Researcher: What is the target, and where does the binder sit?

Modeller: It is the ATP synthase epsilon chain from Planctomycetota. The site is a face of strands and adjoining loops, mixing hydrophobic, polar and charged side chains.

Researcher: The target sequence is: MGPLVDLREESLVAANKEFRCSIVTPTKAMLDDEEVTYASFPAWDGQHGVMSGQSSMLTRLGTGTLRLDFVEGGSRWFLLDGGFAQVQNDVLTLLTEHAQSAESITMHEAEAELAEANARVTKKDEDRERVERDQRRAMAKKLLVEHAGAHKGI

The starting design, a helical minibinder of 82 residues, is: MTEEQIEEIERLLEGSKELARLLGRPEEEIEEAVRQQKEALREHRGLTDPGELQEAFKRDYPGILPYYAHIFKMAVRQVLSR

Predicted complex (target, then binder):
């Protein structure tokens, strides 16, 4: 990656027209109509990027990292697992079963979650798909903790 | 709001039940939330700002789960902000 000056220049170049973004779980609105300039979310078929002007869409979320770049500068990262992403009228809404900000995830939590899911792999009557999903989520949390530490200076 | 706008918003709220089911919400919870959304929509038909309508809905039903308050704003915004 480039030097710190290059990171600031990249932020200025990426200062596109703002759009609004919300992250909503069944019981919590983590973000509500926050102004951002870029979003990258984990769709079922890969990572998708969104900027202002995105045409209307509805797509299924997978497991992975949401990145938001804010109009005031700086970025935040979130773990998302499942749900839907909708874009309508320059508003991105992430309706998700699980959302957790990167700042609240610890490596200990992620490792414990992975160990718990791994323990279920050997049980004959466990739902294999649920175990694999739980494993993916725990591994995504580990990756996110590592990357969030790398972006601390924003 | 016009009656046509209200009816269109109500159709969107009915359609939103499927998203709630896919997120694993109980059917009784979904039916009650949509009933409450429709009641609030008509009670506050004099408002036209989606945020004001959402806040009015939350005041009418302070125990409403945030998901349904946000879905209400999305439906209103889709009809009134275009």
């Amino acid at each position: 990656m480039g030097p710190l000056v290059d990171l600031r220049e990249e932020s200025l170049v990426a200062a596109n027209k703002e759009f609004r973004c919300s992250i909503v779980t069944p019981t919590k609105a983590m973000l509500d109509d926050e102004e951002v300039t870029y979003a990258s979310f984990p769709a079922w078929d890969g990572q998708h990027g969104v900027m202002s002007g995105q045409s209307s869409m509805l797509t299924r979320l997978g497991t992975g990292t949401l990145r938001l770049d804010f109009v005031e500068g700086g970025s935040r990262w979130f773990l998302l697992d499942g749900g839907f992403a909708q874009v309508q009228n320059d508003v991105l809404t992430l309706l998700t079963e699980h959302a957790q900000s990167a700042e609240s995830i610890t490596m200990h939590e992620a490792e414990a979650e992975l160990a718990e899911a791994n323990a279920r792999v050997t049980k004959k009557d466990e739902d294999r798909e649920r175990v694999e999903r739980d494993q993916r989520r725990a591994m995504a949390k580990k990756l996110l903790v590592e990357h969030a530490g790398a972006h601390k200076g924003i | 709001m016009t009656e046509e706008q209200i009816e269109e918003i109500e159709r969107l709220l009915e359609g939103s039940k499927e998203l709630a089911r896919l997120l694993g919400r109980p059917e009784e919870e979904i039916e009650e939330a949509v009933r409450q959304q429709k009641e609030a929509l008509r009670e506050h038909r004099g408002l036209t700002d989606p945020g004001e309508l959402q806040e009015a809905f939350k005041r009418d039903y302070p125990g409403i789960l945030p998901y349904y308050a946000h879905i209400f704003k999305m439906a209103v915004r889709q009809v009134l902000s275009r």

Modeller: All structures and outcomes here are computed predictions, with no experimental check.

Researcher: The first mutant combines R25H, Y67Q and M74F. The binder's loop residue Arg25 touches target Pro26. In helix 4, Tyr67 lies against target Val24, Pro26 and Leu95, and Met74 against Gln86 and Thr93. What happens?

Modeller: It ranks far below the start, and the model cannot place it reliably. Losing the aromatic ring at 67 may matter, but the three changes cannot be separated.

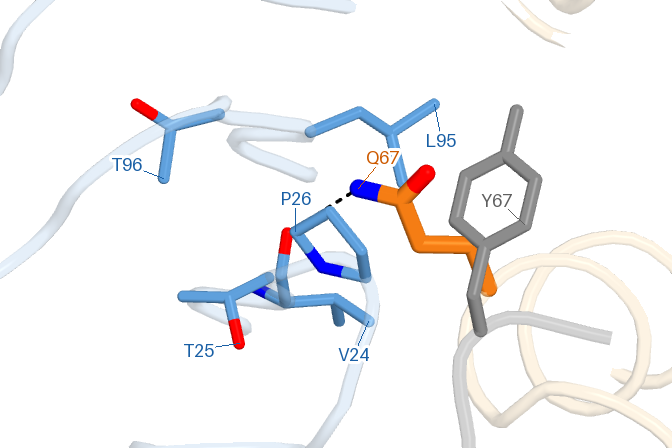
Y67Q near target Val24, Pro26 and Leu95, with the old side chain gray, the new one orange and target residues blue. Only one of the repeated predictions is pictured each time, with dashes for its possible hydrogen bonds; the text counts only contacts that most of the models share.

Researcher: What about L22F, M74L and R77Y? Leu22 in helix 1 rests on target Phe84, and Met74 on Gln86 and Thr93. Arg77 in helix 4 forms a salt bridge with target Asp33 and touches Val91.

Modeller: Predicted binding is much weaker, with no dependable binding arrangement. The missing salt bridge is one possible cause, though any of the changes could contribute.

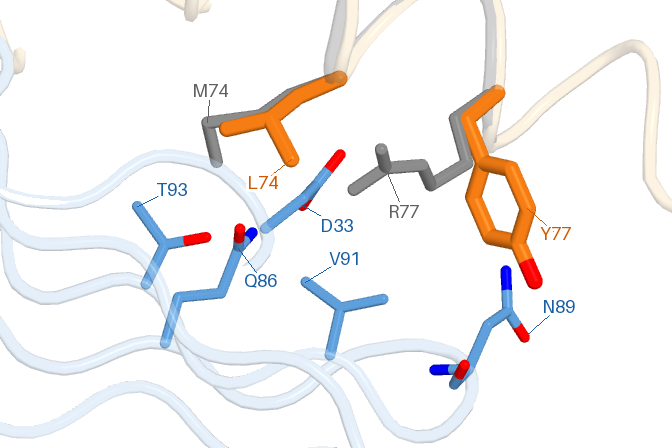
R77Y and M74L laid onto the earlier design's pose, near target Asp33, Gln86, Val91 and Thr93.

Researcher: And L65W alone? This binder loop leucine only grazes target Pro26 and Thr27.

Modeller: That scores far below the start, and its placement is uncertain. The leucine's slight contacts don't explain this; perhaps tryptophan is too bulky where the two loops meet.

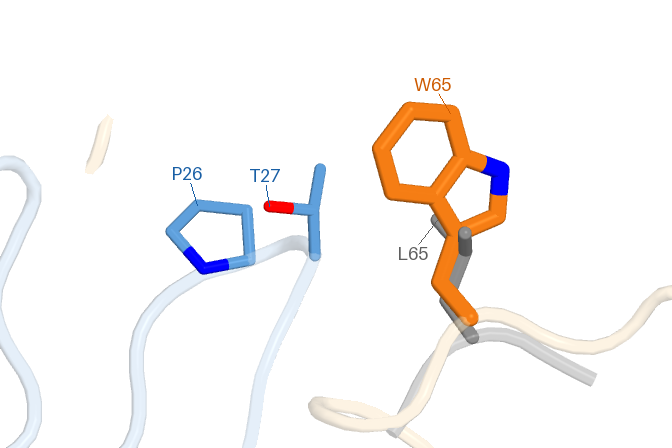
L65W beside target Pro26 and Thr27.

Researcher: Q78H replaces a helix 4 glutamine that lies against target Gln88. How does it fare?

Modeller: It ranks lower. His78 keeps that contact and adds a hydrogen bond to Gln88, so the contacts offer no clear explanation. An extra hydrogen bond need not improve a design.

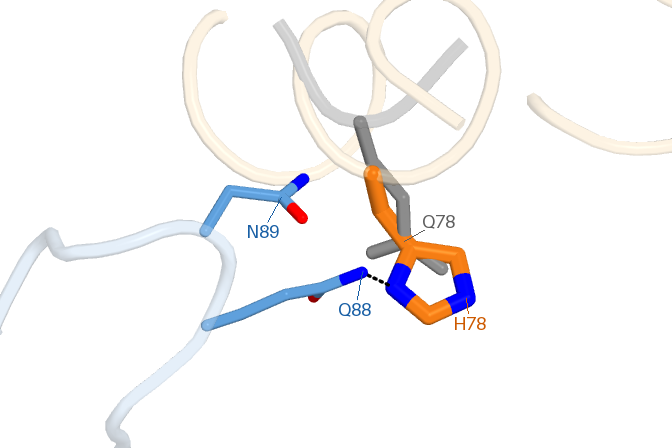
Q78H beside target Gln88 and Asn89.

Researcher: Y67K puts lysine where the binder's tyrosine meets target Val24, Pro26 and Leu95. What is the effect?

Modeller: The predicted effect is strongly negative, and the binder has no reliable position on the target. This hydrophobic patch probably suits a broad ring better than a flexible chain whose charge is costly to bury.

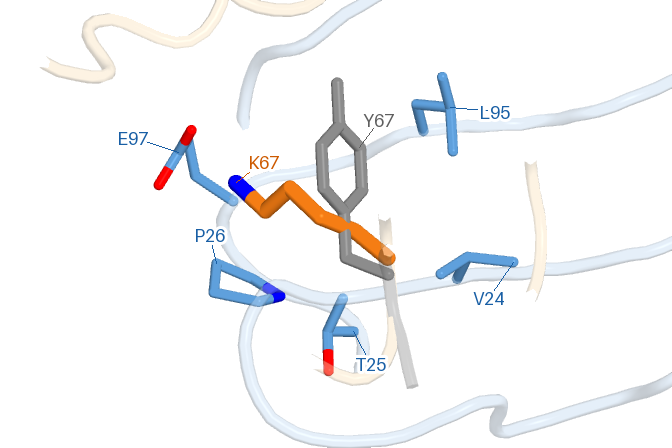
Y67K near target Val24, Pro26 and Leu95.

Researcher: R77G removes the binder side chain that pairs with target Asp33 and touches Val91. What follows?

Modeller: The mutant is predicted to bind more weakly. Gly77 makes no lasting contact, and binder Tyr67 loses target Val24. The lost salt bridge is a likely cause, and glycine may also loosen the helix.

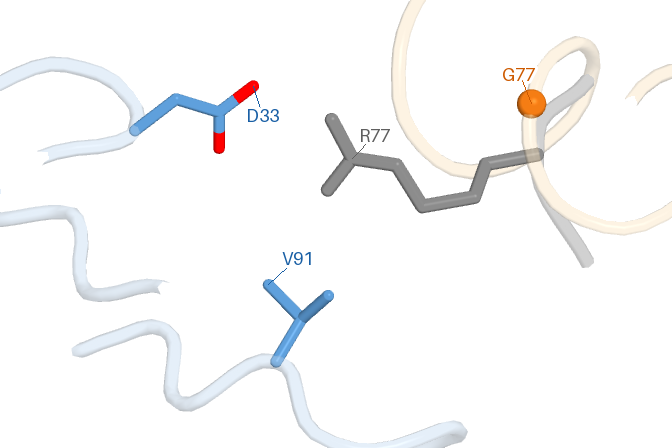
R77G near target Asp33 and Val91.

Researcher: Suppose that same arginine becomes tyrosine, R77Y, with nothing else changed?

Modeller: It scores below the start. Tyr77 merely brushes target Asn89, and binder Tyr67 again loses Val24. Neither a tiny residue nor a large neutral one replaces arginine, which suggests that its charge matters.

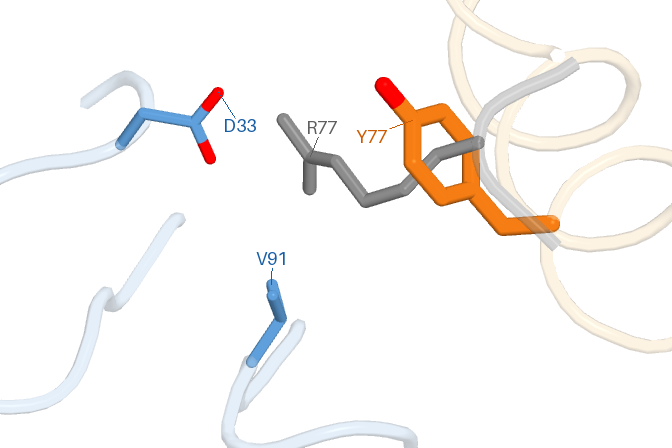
R77Y near target Asp33 and Val91.

Researcher: Next come H70R and R82A. His70 in helix 4 sits on target Val24, while the binder's terminal Arg82 grazes Gln88.

Modeller: By the model, this mutant is less likely to bind. Arg70 touches target Val24 and Thr93, hydrogen bonds to Ser22 and forms salt bridges with Asp32 and Asp33, while Ala82 has no stable contact. However, binder Lys73 loses its bridge to Asp32, and Tyr67 loses Val24. Arg70 may be competing with its neighbours for partners, although R82A could also contribute.

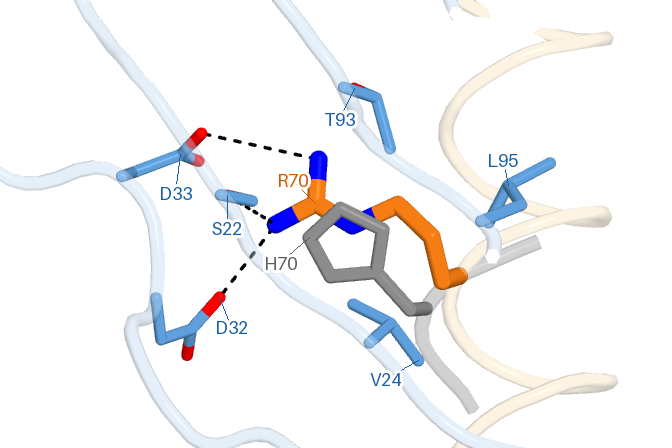
H70R among target Ser22, Val24, Asp32, Asp33 and Thr93.

Researcher: What of L19M with Y67F? Leu19 in helix 1 touches target Phe84, and binder Tyr67 covers Val24, Pro26 and Leu95.

Modeller: The pair ranks higher and becomes the best design so far. Met19 reaches target Leu95 as well as Phe84, and Phe67 keeps Pro26 and Leu95. Flexible methionine may fill the hydrophobic surface better while a ring stays at 67, but neither change can take the credit alone.

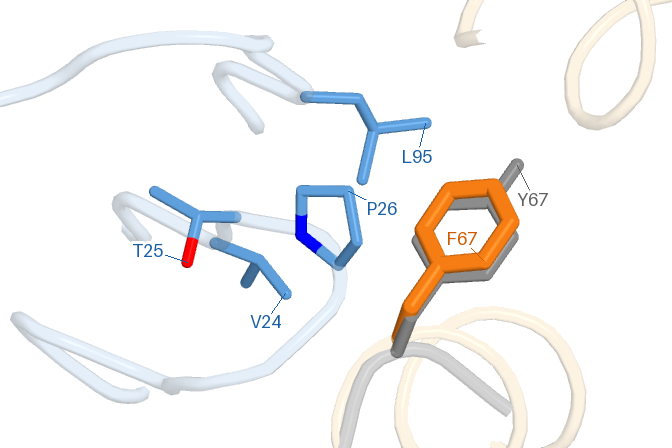
Y67F near target Val24, Pro26 and Leu95.

Researcher: On that design, consider L65N and F67Y. Binder Leu65 lightly touches target Pro26 and Thr27, and Phe67 rests on Pro26 and Leu95.

Modeller: The predicted effect is negative, so neither is kept. Asn65 meets target Pro26, and Tyr67 adds Val24 and Thr25, with hydrogen bonds to Glu97 and the Thr96 backbone. Elsewhere, binder Met19 gains Leu58, Leu23 shifts from Thr96 and Glu97 to Gly83 and Phe84, and Arg25 leaves Pro26. That rearrangement may offset the gains, but the contacts don't settle it.

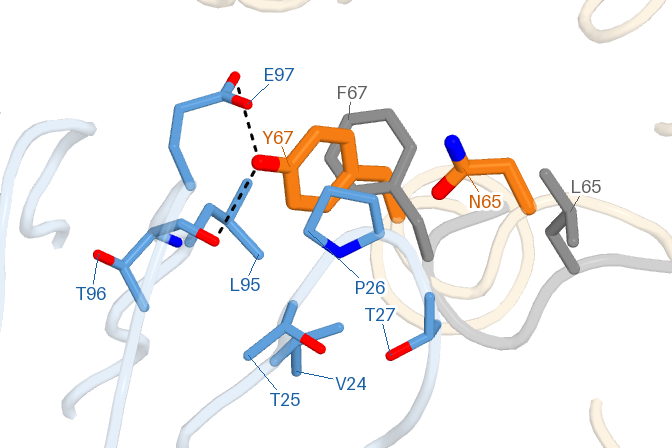
F67Y and L65N near target Pro26, Leu95, Thr96 and Glu97.

Researcher: How do Q54R, L65N and P66E do together? Gln54 in helix 3 just reaches target Asp32, Leu65 grazes Pro26 and Thr27, and Pro66 in helix 4 lies against Thr27 and Lys28.

Modeller: This mutant is predicted to bind more tightly, and all three changes carry forward. Arg54 forms a salt bridge with target Asp32, and Asn65 touches Pro26. Glu66 lies along Pro26, Thr27 and Lys28, its backbone hydrogen bonded to that of Pro26. Binder Arg25 now pairs with target Glu97, Leu23 trades Thr96 and Glu97 for Phe84 and Leu95, and Met19 leaves Phe84. Charge pairing and a closer fit to the target loop plausibly help, though the credit belongs to the set.

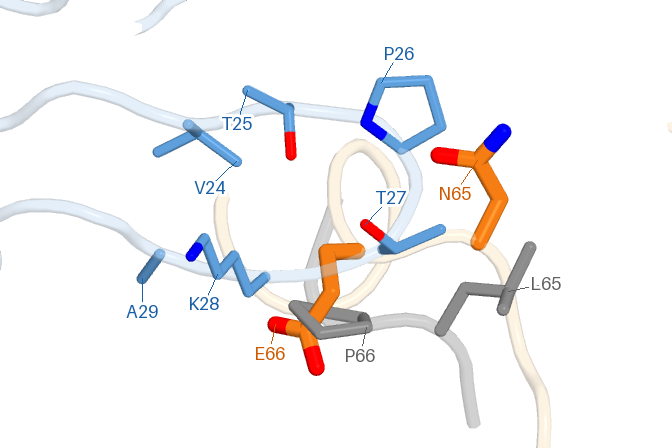
P66E and L65N beside target Pro26, Thr27 and Lys28.

Researcher: Now take L23F and Q78N. Leu23 in helix 1 contacts target Gly83, Phe84 and Leu95, while binder Gln78 by now only skims Gln88.

Modeller: It scores far below the best design so far. Phe23 keeps those partners and adds target Thr96 and Glu97, and Asn78 brushes Gln88 and Asn89. The larger ring might fit awkwardly, but the contacts don't account for so large a drop.

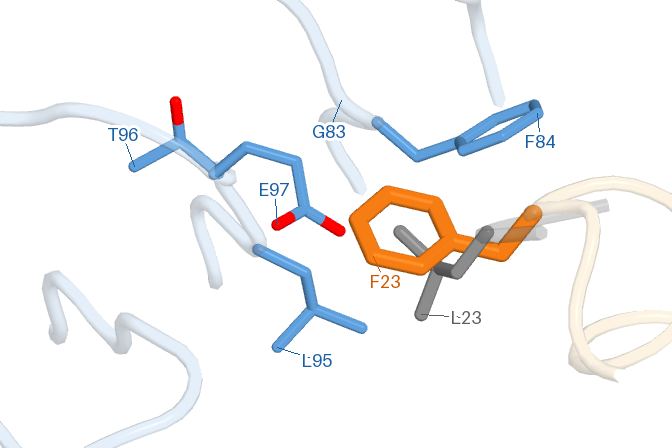
L23F near target Gly83, Phe84 and Leu95.

Researcher: What does F67Y do by itself here? Binder Phe67 currently touches target Val24, Thr25, Pro26, Leu95 and Thr96.

Modeller: It ranks higher, giving a new best design so far. Tyr67 keeps those contacts and hydrogen bonds to the Thr96 backbone. Binder His70 gains packing and a hydrogen bond with target Thr93, and Met19 reaches Leu58. The hydroxyl probably anchors the ring. Yet the same bond appears in the lower-ranking mutant with L65N and F67Y, so the benefit seems to depend on having Arg54, Glu66 or both.

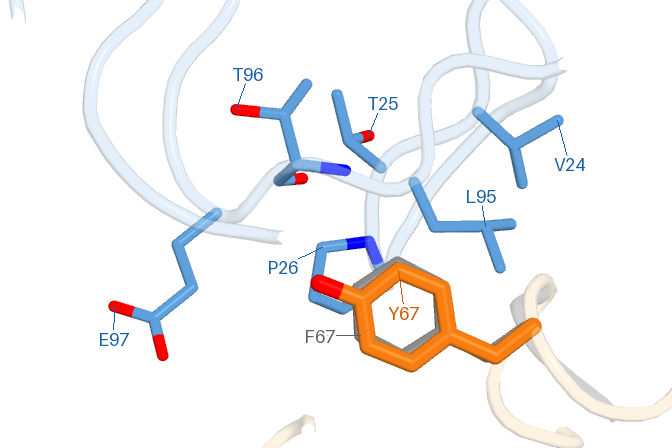
F67Y near target Val24, Pro26, Leu95 and Thr96.

Researcher: From there, what about M19R, L23R and M74F? Binder Met19 touches target Leu58 and Leu95, Leu23 touches Gly83, Phe84 and Leu95, and Met74 sits on Val91.

Modeller: The model makes binding much less likely. Arg19 turns to target Gln86 and Gln88. Arg23 lies on Leu58, Phe84 and Leu95 and hydrogen bonds to Gln86, while Phe74 meets Gln88 and Val91. Binder Leu22 moves from Phe84 to Leu58, and Tyr67 loses its packing against Thr96. Charges on a hydrophobic face may displace helix 1, though M74F could share the blame.

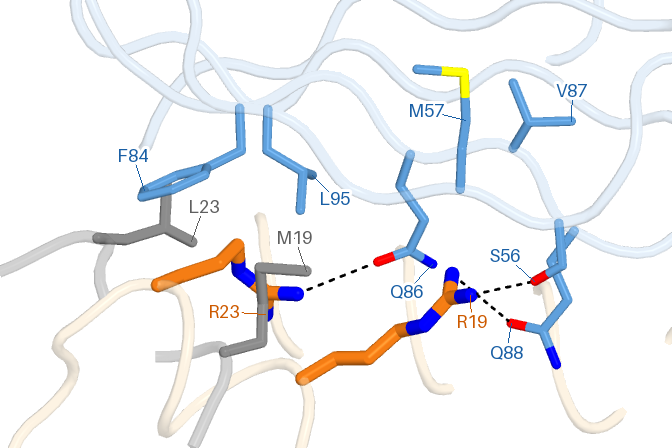
M19R and L23R near target Phe84, Gln86, Gln88 and Leu95.

Researcher: And L23V, R54K and E66K? Binder Leu23 covers target Gly83, Phe84 and Leu95, Arg54 pairs with Asp32, and Glu66 runs along Pro26 to Lys28.

Modeller: That mutant ranks far lower. Lys54 keeps the salt bridge, and Lys66 keeps the loop contacts and backbone bond, but Val23 only skims target Gly83, Leu95 and Glu97. Binder His70 loses Thr93 and Met74 loses Val91, though Met19 gains Phe84 and Ile71 gains Leu95. Valine may be too short, and Lys66 may be repelled by target Lys28; neither effect is isolated.

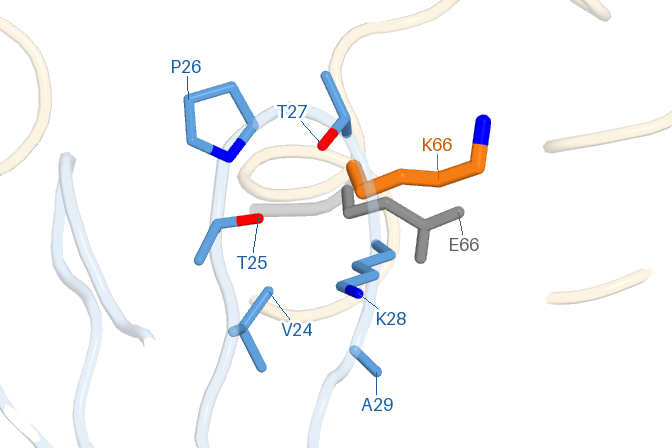
E66K beside target Pro26, Thr27 and Lys28.

Researcher: How about E66Y with Y67S? Binder Glu66 follows that same target loop, and Tyr67 spans Val24 to Pro26, Leu95 and Thr96.

Modeller: Much weaker binding is predicted. Tyr66 keeps its backbone bond and spreads onto target Val24 and Ala29, but Ser67 scarcely reaches Val24 and Thr25. Binder Met19 loses Leu58, and His70 loses Thr93. A ring at 66 apparently cannot make up for removing the one at 67.

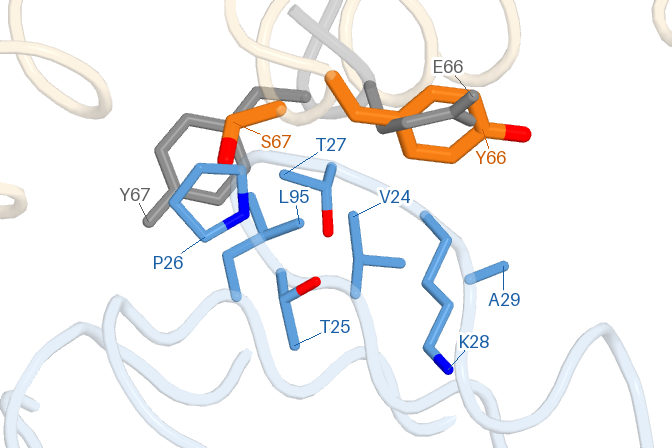
E66Y and Y67S near target Val24, Pro26, Lys28 and Leu95.

Researcher: Which design is best overall?

Modeller: The one carrying L19M, Q54R, L65N and P66E, with Tyr67 restored. It ranks far above the start, and its predicted interface is confident. Its sequence is: MTEEQIEEIERLLEGSKEMARLLGRPEEEIEEAVRQQKEALREHRGLTDPGELREAFKRDYPGINEYYAHIFKMAVRQVLSR

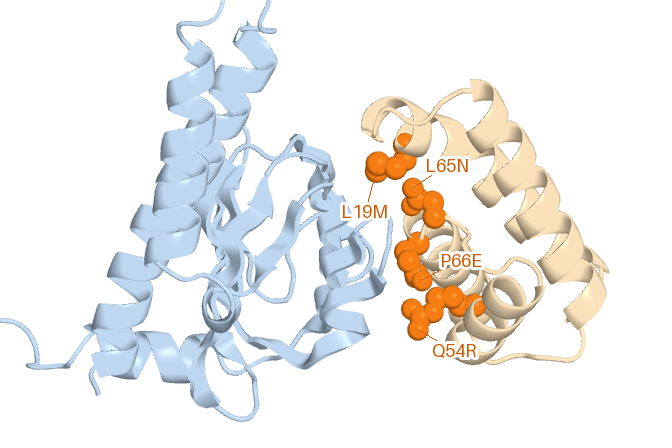
The final complex, with the target pale blue, the binder pale orange and side chains that differ from the start as orange spheres.

Researcher: So what does this target want from a binder?

Modeller: The predictions favor an aromatic ring at binder position 67, against target Pro26 and Leu95. In the final setting tyrosine is preferred, bonding to the Thr96 backbone. Beside it, the binder's hydrophobic Met19, Leu22 and Leu23 cover the patch formed by target Leu58, Phe84 and Leu95, while His70 meets Val24 and Thr93, and Met74 meets Val91.

They also favor positive side chains at binder positions 54, 73 and 77, facing target Asp32 and Asp33, with polar Asn65 and Glu66 along the Pro26 loop. Support for the choices at 54, 65 and 66 comes from combined changes.

Single changes argue against lysine at 67, tryptophan at 65, histidine at 78 and giving up Arg77. Combined changes warn, less directly, against small or polar replacements for the ring at 67, charges at 19 and 23, resizing Leu23, and arginine at 70. Added contacts alone do not reliably raise a design's rank.